The target is a putative periplasmic or secreted lipoprotein from Beggiatoa.

Target sequence: MPPVPALSALEVIRKFQRLGWVIRRQTGSHIMMNKVGHPALLVVPNHPEVARGTLRGLIRVAGLTVEEFIKA

Starting nanobody, numbered sequentially rather than by an antibody scheme: QVKLEESGGGLVQAGGSLRLSCAASGRTSSIVIDGWFRQTPGKERELVAAITAASGNTHYADSVKGRFTISRDNAKSTVYLQMNSLKPEDTAVYYCAAVLLGVPSEYWGPGTQVTVSS

Computed backbone of the complex, before any changes:
Amino acid sequence: MPPVPALSALEVIRKFQRLGWVIRRQTGSHIMMNKVGHPALLVVPNHPEVARGTLRGLIRVAGLTVEEFIKA
Amino acid sequence: QVKLEESGGGLVQAGGSLRLSCAASGRTSSIVIDGWFRQTPGKERELVAAITAASGNTHYADSVKGRFTISRDNAKSTVYLQMNSLKPEDTAVYYCAAVLLGVPSEYWGPGTQVTVSS
Repeated sequence: MPPVPALSALEVIRKFQRLGWVIRRQTGSHIMMNKVGHPALLVVPNHPEVARGTLRGLIRVAGLTVEEFIKA
Repeated sequence: QVKLEESGGGLVQAGGSLRLSCAASGRTSSIVIDGWFRQTPGKERELVAAITAASGNTHYADSVKGRFTISRDNAKSTVYLQMNSLKPEDTAVYYCAAVLLGVPSEYWGPGTQVTVSS
């Protein structure tokens, strides 16, 4: 099982977009994404870096493996 | 739709400076984050810097921290990358990129070549 990478918010968002997630709303501190047909809401911190624990949580909420996310 | 177009690339000696510009046109109010990536032949594009459109929060790759500065002029929908203390290792095609509200697609410019000679 590959480790969760260290990525910026831009890199995280781009990978989720390639997987069909869409930005629906933003605040100064958070970006909200959803995907048609998926019940979850991703809340991505709009920080310079996304903590690995936060990213792990987003991957789990999105119903993905780490491998699927990394390959996106 | 959004169209991105880079300018300002060129040849510069090591230790020199360049300023890249990325002009956005179209539905520019939907831009959430702008970024600069760079690519050398045979390698994947790597993130250089990013800036949020709403708050101006910035992020830099470790390899450019302290030398490069990203900024955004919201009135012109233009993003800049000020590159100082350039090294031969910074030689690459630089691409500007944007992610937008309401669409799943990422947007890229065609790229601009930066060549740093020793």

All structures and outcomes here are computed predictions, and none has been measured in an experiment.

## Design 1: positions 52, 103 and 106

Changing the binder's threonine 52 to serine, valine 103 to isoleucine and glutamate 106 to aspartate gives a predicted loss in affinity. Glu106 forms salt bridges with target Arg14 and Arg18, which the shorter aspartate may struggle to reach. That is only an inference, since the variant has no reliable pose and the mutations come together. The starting design remains the reference, meaning the best so far and the base for the next mutations.

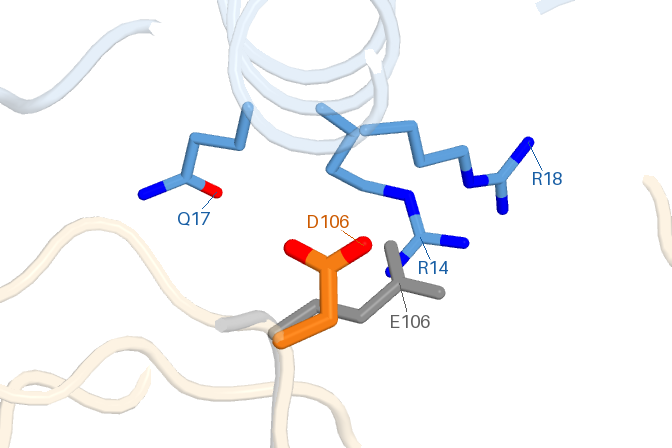
Glutamate 106 to aspartate, overlaid on the reference pose, with the old side chain gray, the new one orange and target Arg14, Gln17 and Arg18 blue. Only one of the repeated predictions is pictured each time, with dashes for its possible hydrogen bonds; a bond that most other predictions lack is treated as absent in the text.

## Design 2: positions 33 and 99

For isoleucine 33 to alanine with valine 99 to proline, the result is weaker predicted binding, so neither is kept. In the reference, both side chains lie against target Leu10, and Val99 also meets target Ile13, Gln17 and Ile23. The variant cannot be placed with confidence. Alanine probably covers less of this hydrophobic patch, while proline may distort the binder's CDR3 loop.

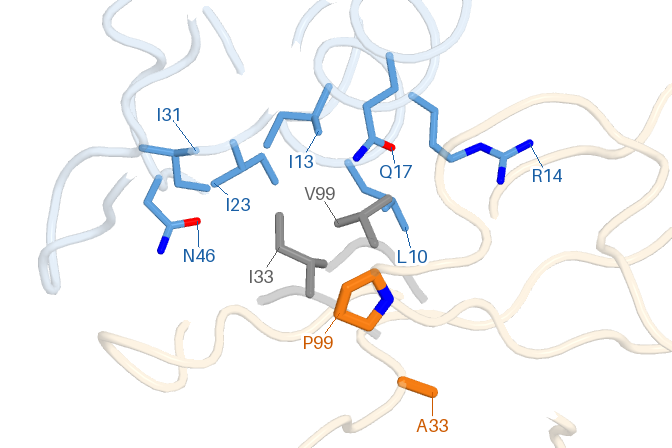
Valine 99 to proline and isoleucine 33 to alanine, overlaid on the reference pose near target Leu10, Ile13 and Ile23.

## Design 3: positions 32, 34 and 99

Valine 32 to phenylalanine, aspartate 34 to leucine and valine 99 to serine add up to a predicted setback, and the reference stands. No dependable pose emerges. Phenylalanine may crowd the spot where Val32 meets target Ile23, Gln26 and Ile31, and serine puts a hydroxyl into largely nonpolar surroundings. Asp34 has only a glancing contact with target Leu10 to lose.

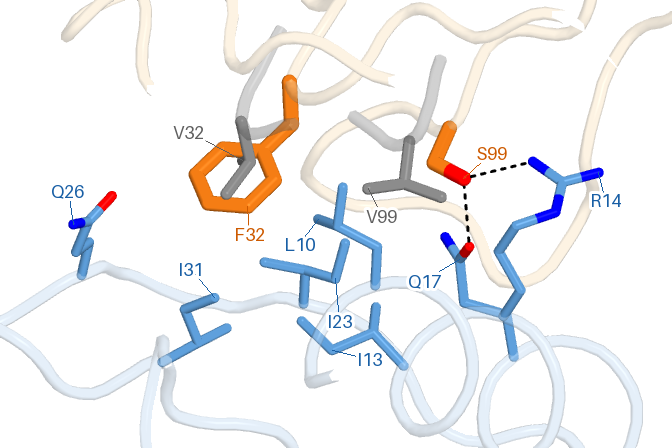
Valine 99 to serine and valine 32 to phenylalanine, with target Leu10, Ile23, Gln26 and Ile31.

## Design 4: positions 52 and 101

Engineered into the reference, threonine 52 to isoleucine and leucine 101 to phenylalanine roughly preserve predicted binding. Position 52 still rests against target Asn46, while Phe101 keeps leucine's contacts with target Ile23, Arg24 and Arg25 and adds Gln26. The wider footprint brings no net benefit, so the pair is not adopted.

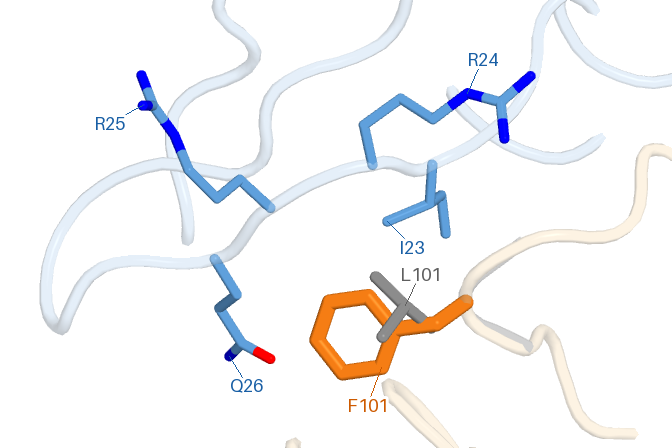
Leucine 101 to phenylalanine beside target Ile23, Arg24, Arg25 and Gln26.

## Design 5: positions 57 and 97

The variant with asparagine 57 to aspartate and alanine 97 to aspartate shows a loss in computed affinity and is dropped. The original residues only graze target Asn46 and Arg14, respectively, and the variant's pose is uncertain, so contacts explain little. One possibility is that a new carboxylate loses water without finding a good partner.

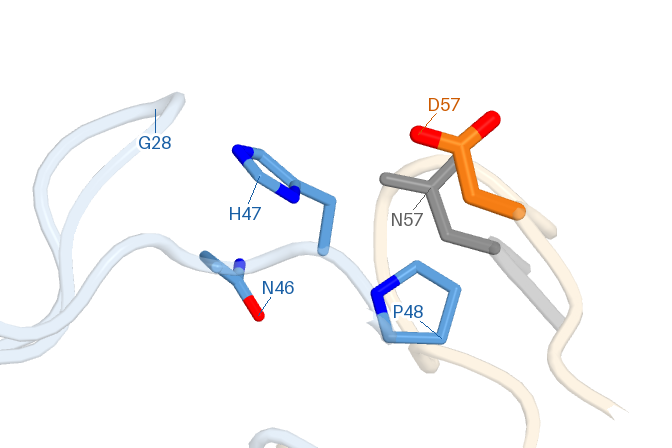
Asparagine 57 to aspartate near target Gly28, Asn46, His47 and Pro48.

## Design 6: position 103

For valine 103 to asparagine, the result is a predicted gain in binding, making this the new reference. The backbone hydrogen bond from position 103 to target Gln17 disappears, and Asn103 only brushes target Gln17 and Val22. Binder Pro104 picks up contact with Gln17 as Val99 loses it, and binder Phe37 leaves target Arg14. These shifts do not clearly explain the gain.

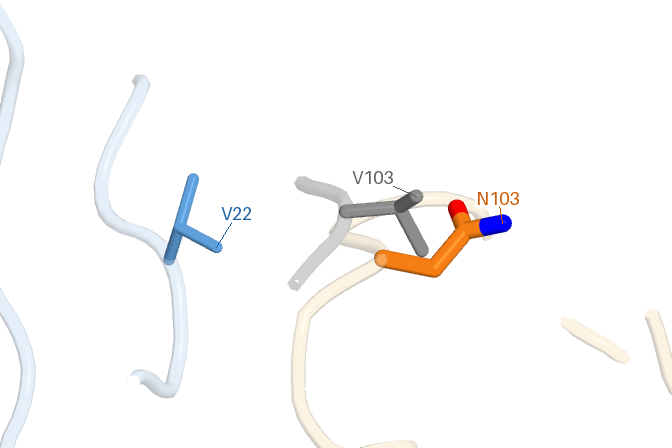
Valine 103 to asparagine next to target Val22.

## Design 7: positions 57 and 103

Asparagine 57 to tryptophan with asparagine 103 to isoleucine amounts to a predicted improvement, and both carry forward. Where Asn57 leans on target Pro48, Trp57 spreads across target Ala9, Asn46, His47 and Pro48, hydrogen bonding to the backbone and side chain of Asn46. An indole suits such a partly polar loop because it offers both a broad face and an NH donor.

Meanwhile, Ile103 restores the backbone hydrogen bond to target Gln17, and binder Val99 gains contact with target Gln17 and Ile23. Tryptophan is a plausible contributor, but its effect is not isolated.

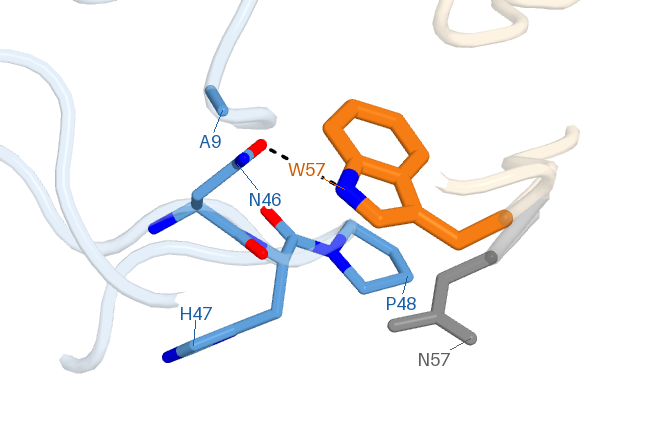
Asparagine 57 to tryptophan with target Ala9, Asn46, His47 and Pro48.

## Design 8: positions 32, 52 and 57

Introduced together, valine 32 to tryptophan, threonine 52 to asparagine and tryptophan 57 to phenylalanine greatly loosen predicted binding, and the set is discarded. With no trustworthy pose, I can only suggest causes. Phenylalanine has no side-chain donor for target Asn46, and Trp32 may be too bulky beside target Ile23 and Gln26.

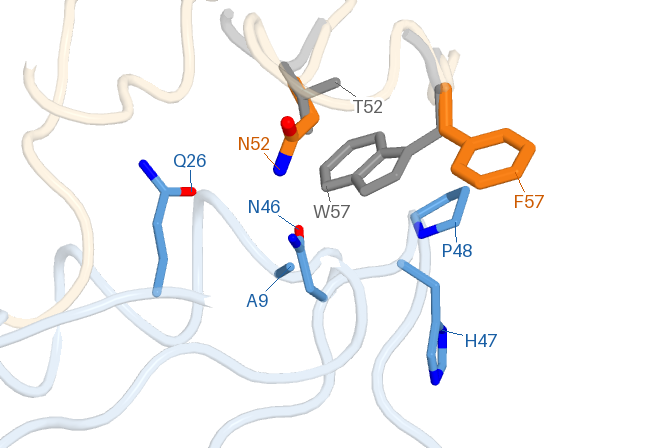
Tryptophan 57 to phenylalanine and threonine 52 to asparagine, overlaid on the reference pose near target Gln26, Asn46 and Pro48.

## Design 9: positions 52 and 101

Pairing threonine 52 to asparagine with leucine 101 to isoleucine yields a gain in predicted affinity and a new reference. Thr52 hardly reaches target Asn46, whereas the Asn52 amide, both a donor and an acceptor, hydrogen bonds to target Gln26 and Asn46. Ile101 keeps target Arg24 but gives up Ile23 and Arg25. The new bonds may outweigh the lost packing, which also suggests that design 8 suffers from its other mutations.

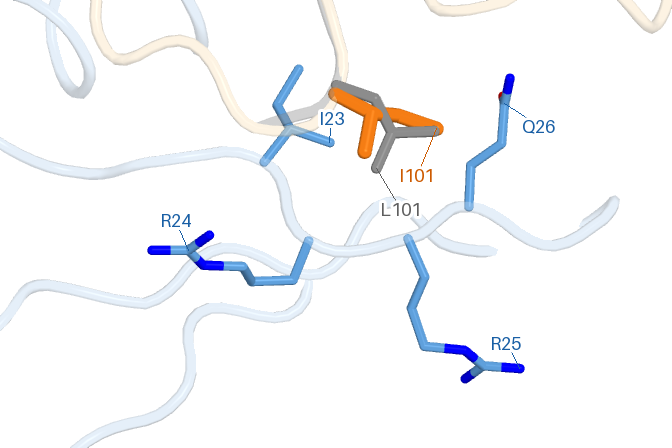
Leucine 101 to isoleucine alongside target Ile23, Arg24, Arg25 and Gln26.

## Design 10: positions 33, 35 and 106

With isoleucine 33 to aspartate, glycine 35 to tyrosine and glutamate 106 to leucine, modelled binding falls far below the reference, which stays. The variant finds no convincing pose, and each mutation is suspect. Asp33 brings charge to target Leu10, Tyr35 adds bulk near that same leucine, and Leu106 cannot form salt bridges with target Arg14 and Arg18.

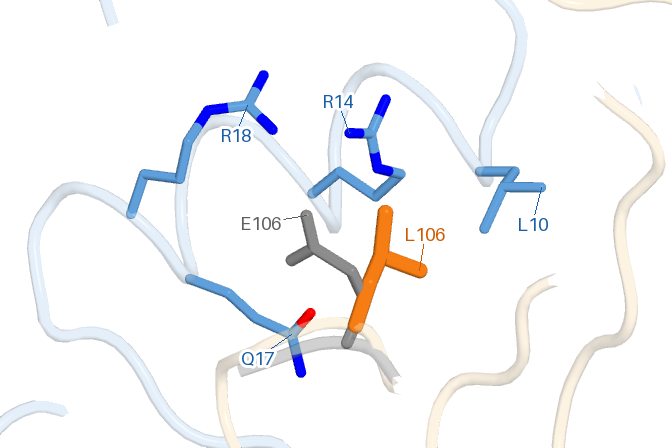
Glutamate 106 to leucine, overlaid on the reference pose near target Arg14 and Arg18.

## Design 11: positions 57 and 103

Tryptophan 57 to arginine plus isoleucine 103 to alanine is a predicted setback, and neither is retained. Arg57 still hydrogen bonds to the backbone of target Asn46 and touches Pro48, but loses target Ala9 and His47. Ala103 keeps the backbone bond to target Gln17, so the likelier problem is a flexible chain replacing the broad ring at 57.

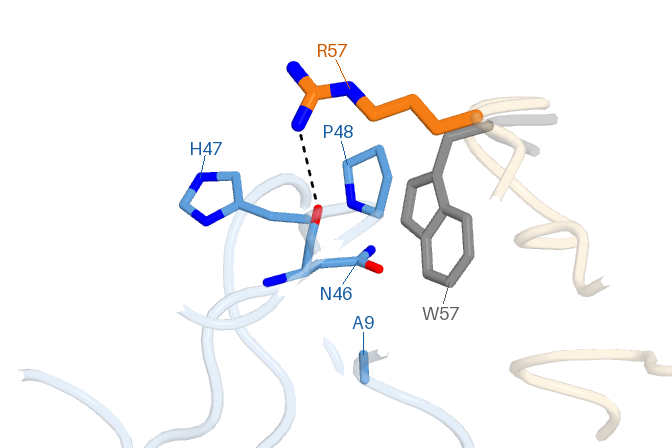
Tryptophan 57 to arginine among target Ala9, Asn46, His47 and Pro48.

## Design 12: positions 100 and 102

Built into the reference, leucine 100 to tyrosine and glycine 102 to proline sharply weaken predicted binding and are rejected. Leu100 only skims the target, but Gly102 forms a backbone-to-backbone hydrogen bond with target Ile23, on a strand. Proline lacks an amide hydrogen and restricts the backbone, so it could break that pairing. The pose is unresolved, however, and tyrosine may contribute too.

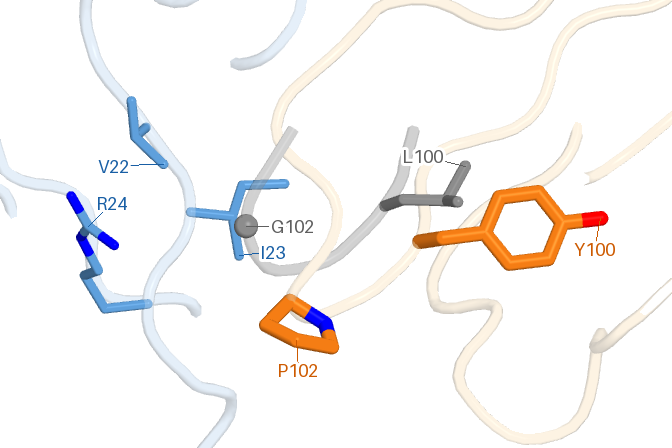
Glycine 102 to proline and leucine 100 to tyrosine by target Val22, Ile23 and Arg24.

## Design 13: positions 99 and 106

Valine 99 to threonine with glutamate 106 to tryptophan produces a large loss in computed affinity, leaving the reference unchanged. There is no reliable pose to inspect. Threonine resembles valine in shape but brings polarity to target Leu10, Ile13 and Ile23, while tryptophan removes the charge that complements target Arg14 and Arg18. Either could be costly.

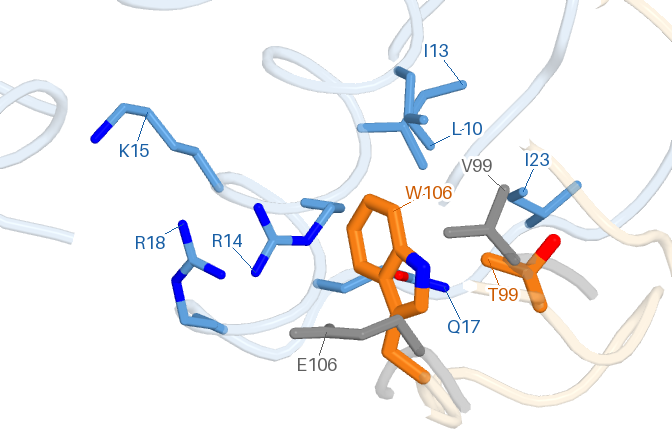
Glutamate 106 to tryptophan and valine 99 to threonine, overlaid on the reference pose near target Leu10, Ile13, Arg14 and Arg18.

## Design 14: positions 34, 54 and 55

For aspartate 34 to threonine, alanine 54 to arginine and serine 55 to histidine, the result is a predicted gain, and all three join the reference. Ser55 has no lasting contact, but the larger His55 reaches target Gln26, Thr27 and Gly28 and hydrogen bonds to the Thr27 backbone. Thr34 makes no consistent contact, and Arg54, like the alanine before it, only grazes target Gln26. Histidine offers the most visible explanation, although the shift toward positive charge could also matter.

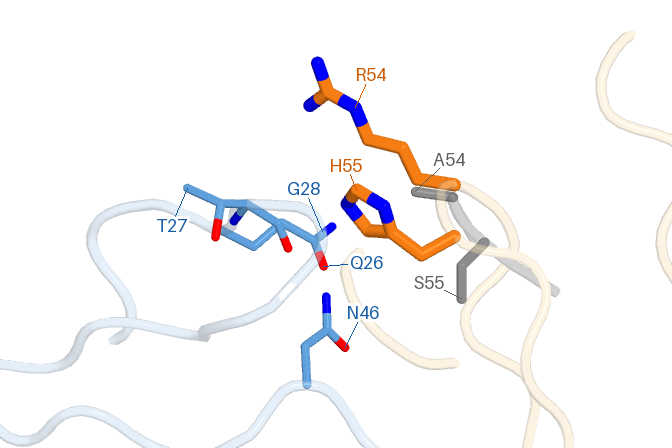
Serine 55 to histidine and alanine 54 to arginine with target Gln26, Thr27 and Gly28.

## Design 15: positions 100, 103 and 105

Leucine 100 to glutamine, isoleucine 103 to asparagine and serine 105 to glutamate together make a predicted improvement and become the reference. None of the new residues engages the target much. As in design 6, position 103 loses its backbone bond to target Gln17 while binder Pro104 settles against that residue, here adding target Val22. Polar side chains may suit this edge of the interface, but the contacts leave the cause open.

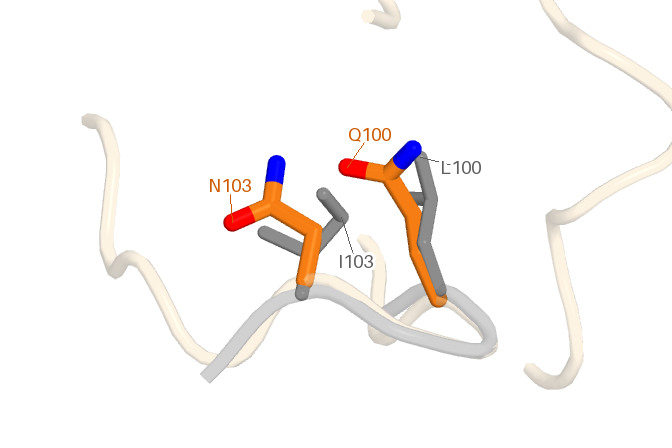
Isoleucine 103 to asparagine and leucine 100 to glutamine, with no target residue close enough to draw.

## Design 16: positions 32, 52 and 99

Added to the reference, valine 32 to leucine, asparagine 52 to aspartate and valine 99 to isoleucine loosen predicted binding severely, so none is kept. Leu32 loses contact with target Gln26, and Asp52, lacking the amide donor, no longer hydrogen bonds to it, though the bond to target Asn46 survives. Ile99 loses target Gln17. Such a large effect from conservative swaps suggests a close fit in size and hydrogen bonding.

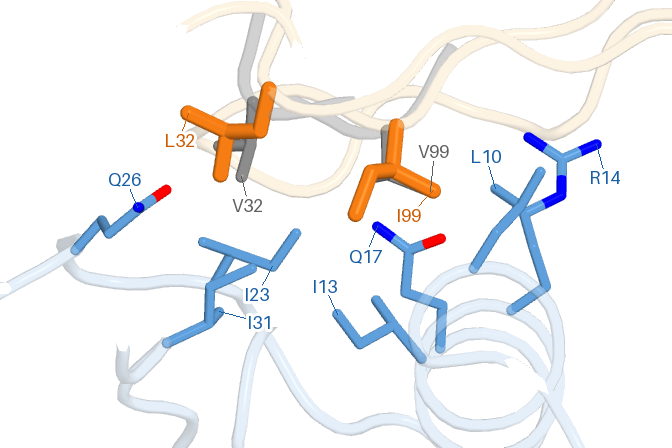
Valine 99 to isoleucine and valine 32 to leucine near target Leu10, Gln17, Ile23 and Gln26.

## Design 17: positions 57 and 106

Combining tryptophan 57 to isoleucine with glutamate 106 to leucine gives a large drop in predicted affinity, and the reference holds. Ile57 retains only target Pro48, with no hydrogen bonds to Asn46. Leu106 still lies against target Arg14, but the salt bridges are gone. Nonpolar contact apparently cannot replace what these positions jointly provide.

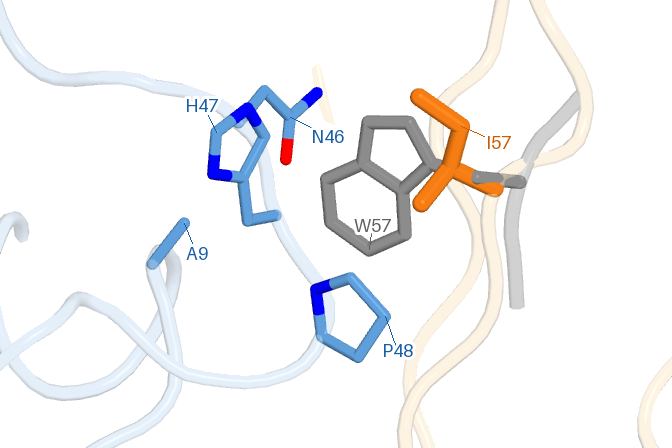
Tryptophan 57 to isoleucine facing target Ala9, Asn46, His47 and Pro48.

## Design 18: positions 33 and 55

For isoleucine 33 to aspartate with histidine 55 to serine, predicted binding is weaker than the reference, so both are dropped. Asp33 gains a hydrogen bond to target Asn46 but loses target Ala9 and sets a charge beside Leu10. Ser55 gives up the contact with target Gly28, and binder Asn52 loses its bonds to target Gln26 and Asn46. The new bond seems a poor trade for this disruption.

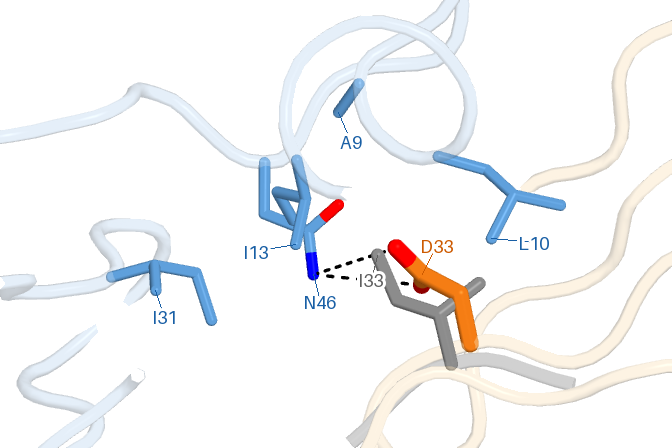
Isoleucine 33 to aspartate with target Ala9, Leu10 and Asn46.

## Design 19: positions 34 and 97

Threonine 34 to glycine with alanine 97 to valine comes out as a predicted setback and is not adopted. Position 34 remains marginal to target Leu10, and Val97 makes fuller contact with target Arg14 than alanine does, so the contacts do not explain the loss. The mutations may instead disturb the nanobody's own packing.

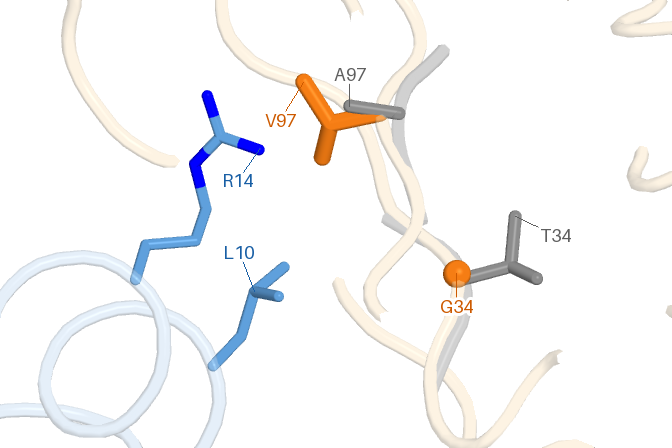
Alanine 97 to valine and threonine 34 to glycine near target Leu10 and Arg14.

## What the predictions favor

The best overall is design 15, which accumulates the changes from designs 6, 7, 9, 14 and 15. It is predicted to bind far better than the start, with a confidently modelled interface.

Final sequence: QVKLEESGGGLVQAGGSLRLSCAASGRTSSIVITGWFRQTPGKERELVAAINARHGWTHYADSVKGRFTISRDNAKSTVYLQMNSLKPEDTAVYYCAAVQIGNPEEYWGPGTQVTVSS

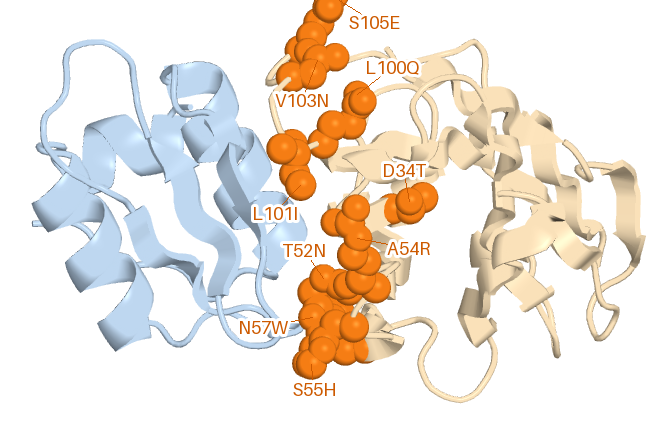
The final complex, with the target pale blue, the binder pale orange and side chains that differ from the start as orange spheres.

The predictions favor compact hydrophobic residues, binder Val32, Ile33 and Val99, over the patch formed by target Leu10, Ile13, Ile23 and Ile31. Around it, they favor Glu106 to pair with target Arg14 and Arg18, and Gly102 to bond with the backbone of target Ile23. Binder Phe37, Leu47, Ala50, His59, Pro104 and Trp108 complete the interface, although no design varies them.

In the binder's CDR2, the preferred set is an amide at 52 for target Gln26 and Asn46, histidine at 55 near target Gly28, and tryptophan at 57 across the target loop from Asn46 to Pro48. Binder position 101 appears to accept several hydrophobic side chains, while 100, 103 and 105 accommodate polar ones.

The predictions disfavor designs that enlarge binder residue 32, shrink or charge 33, replace Val99, Trp57 or Ala97, put proline at 102, or shorten or neutralize Glu106. Only valine 103 to asparagine is tested alone, so the other preferences are inferred from mutations made in combination.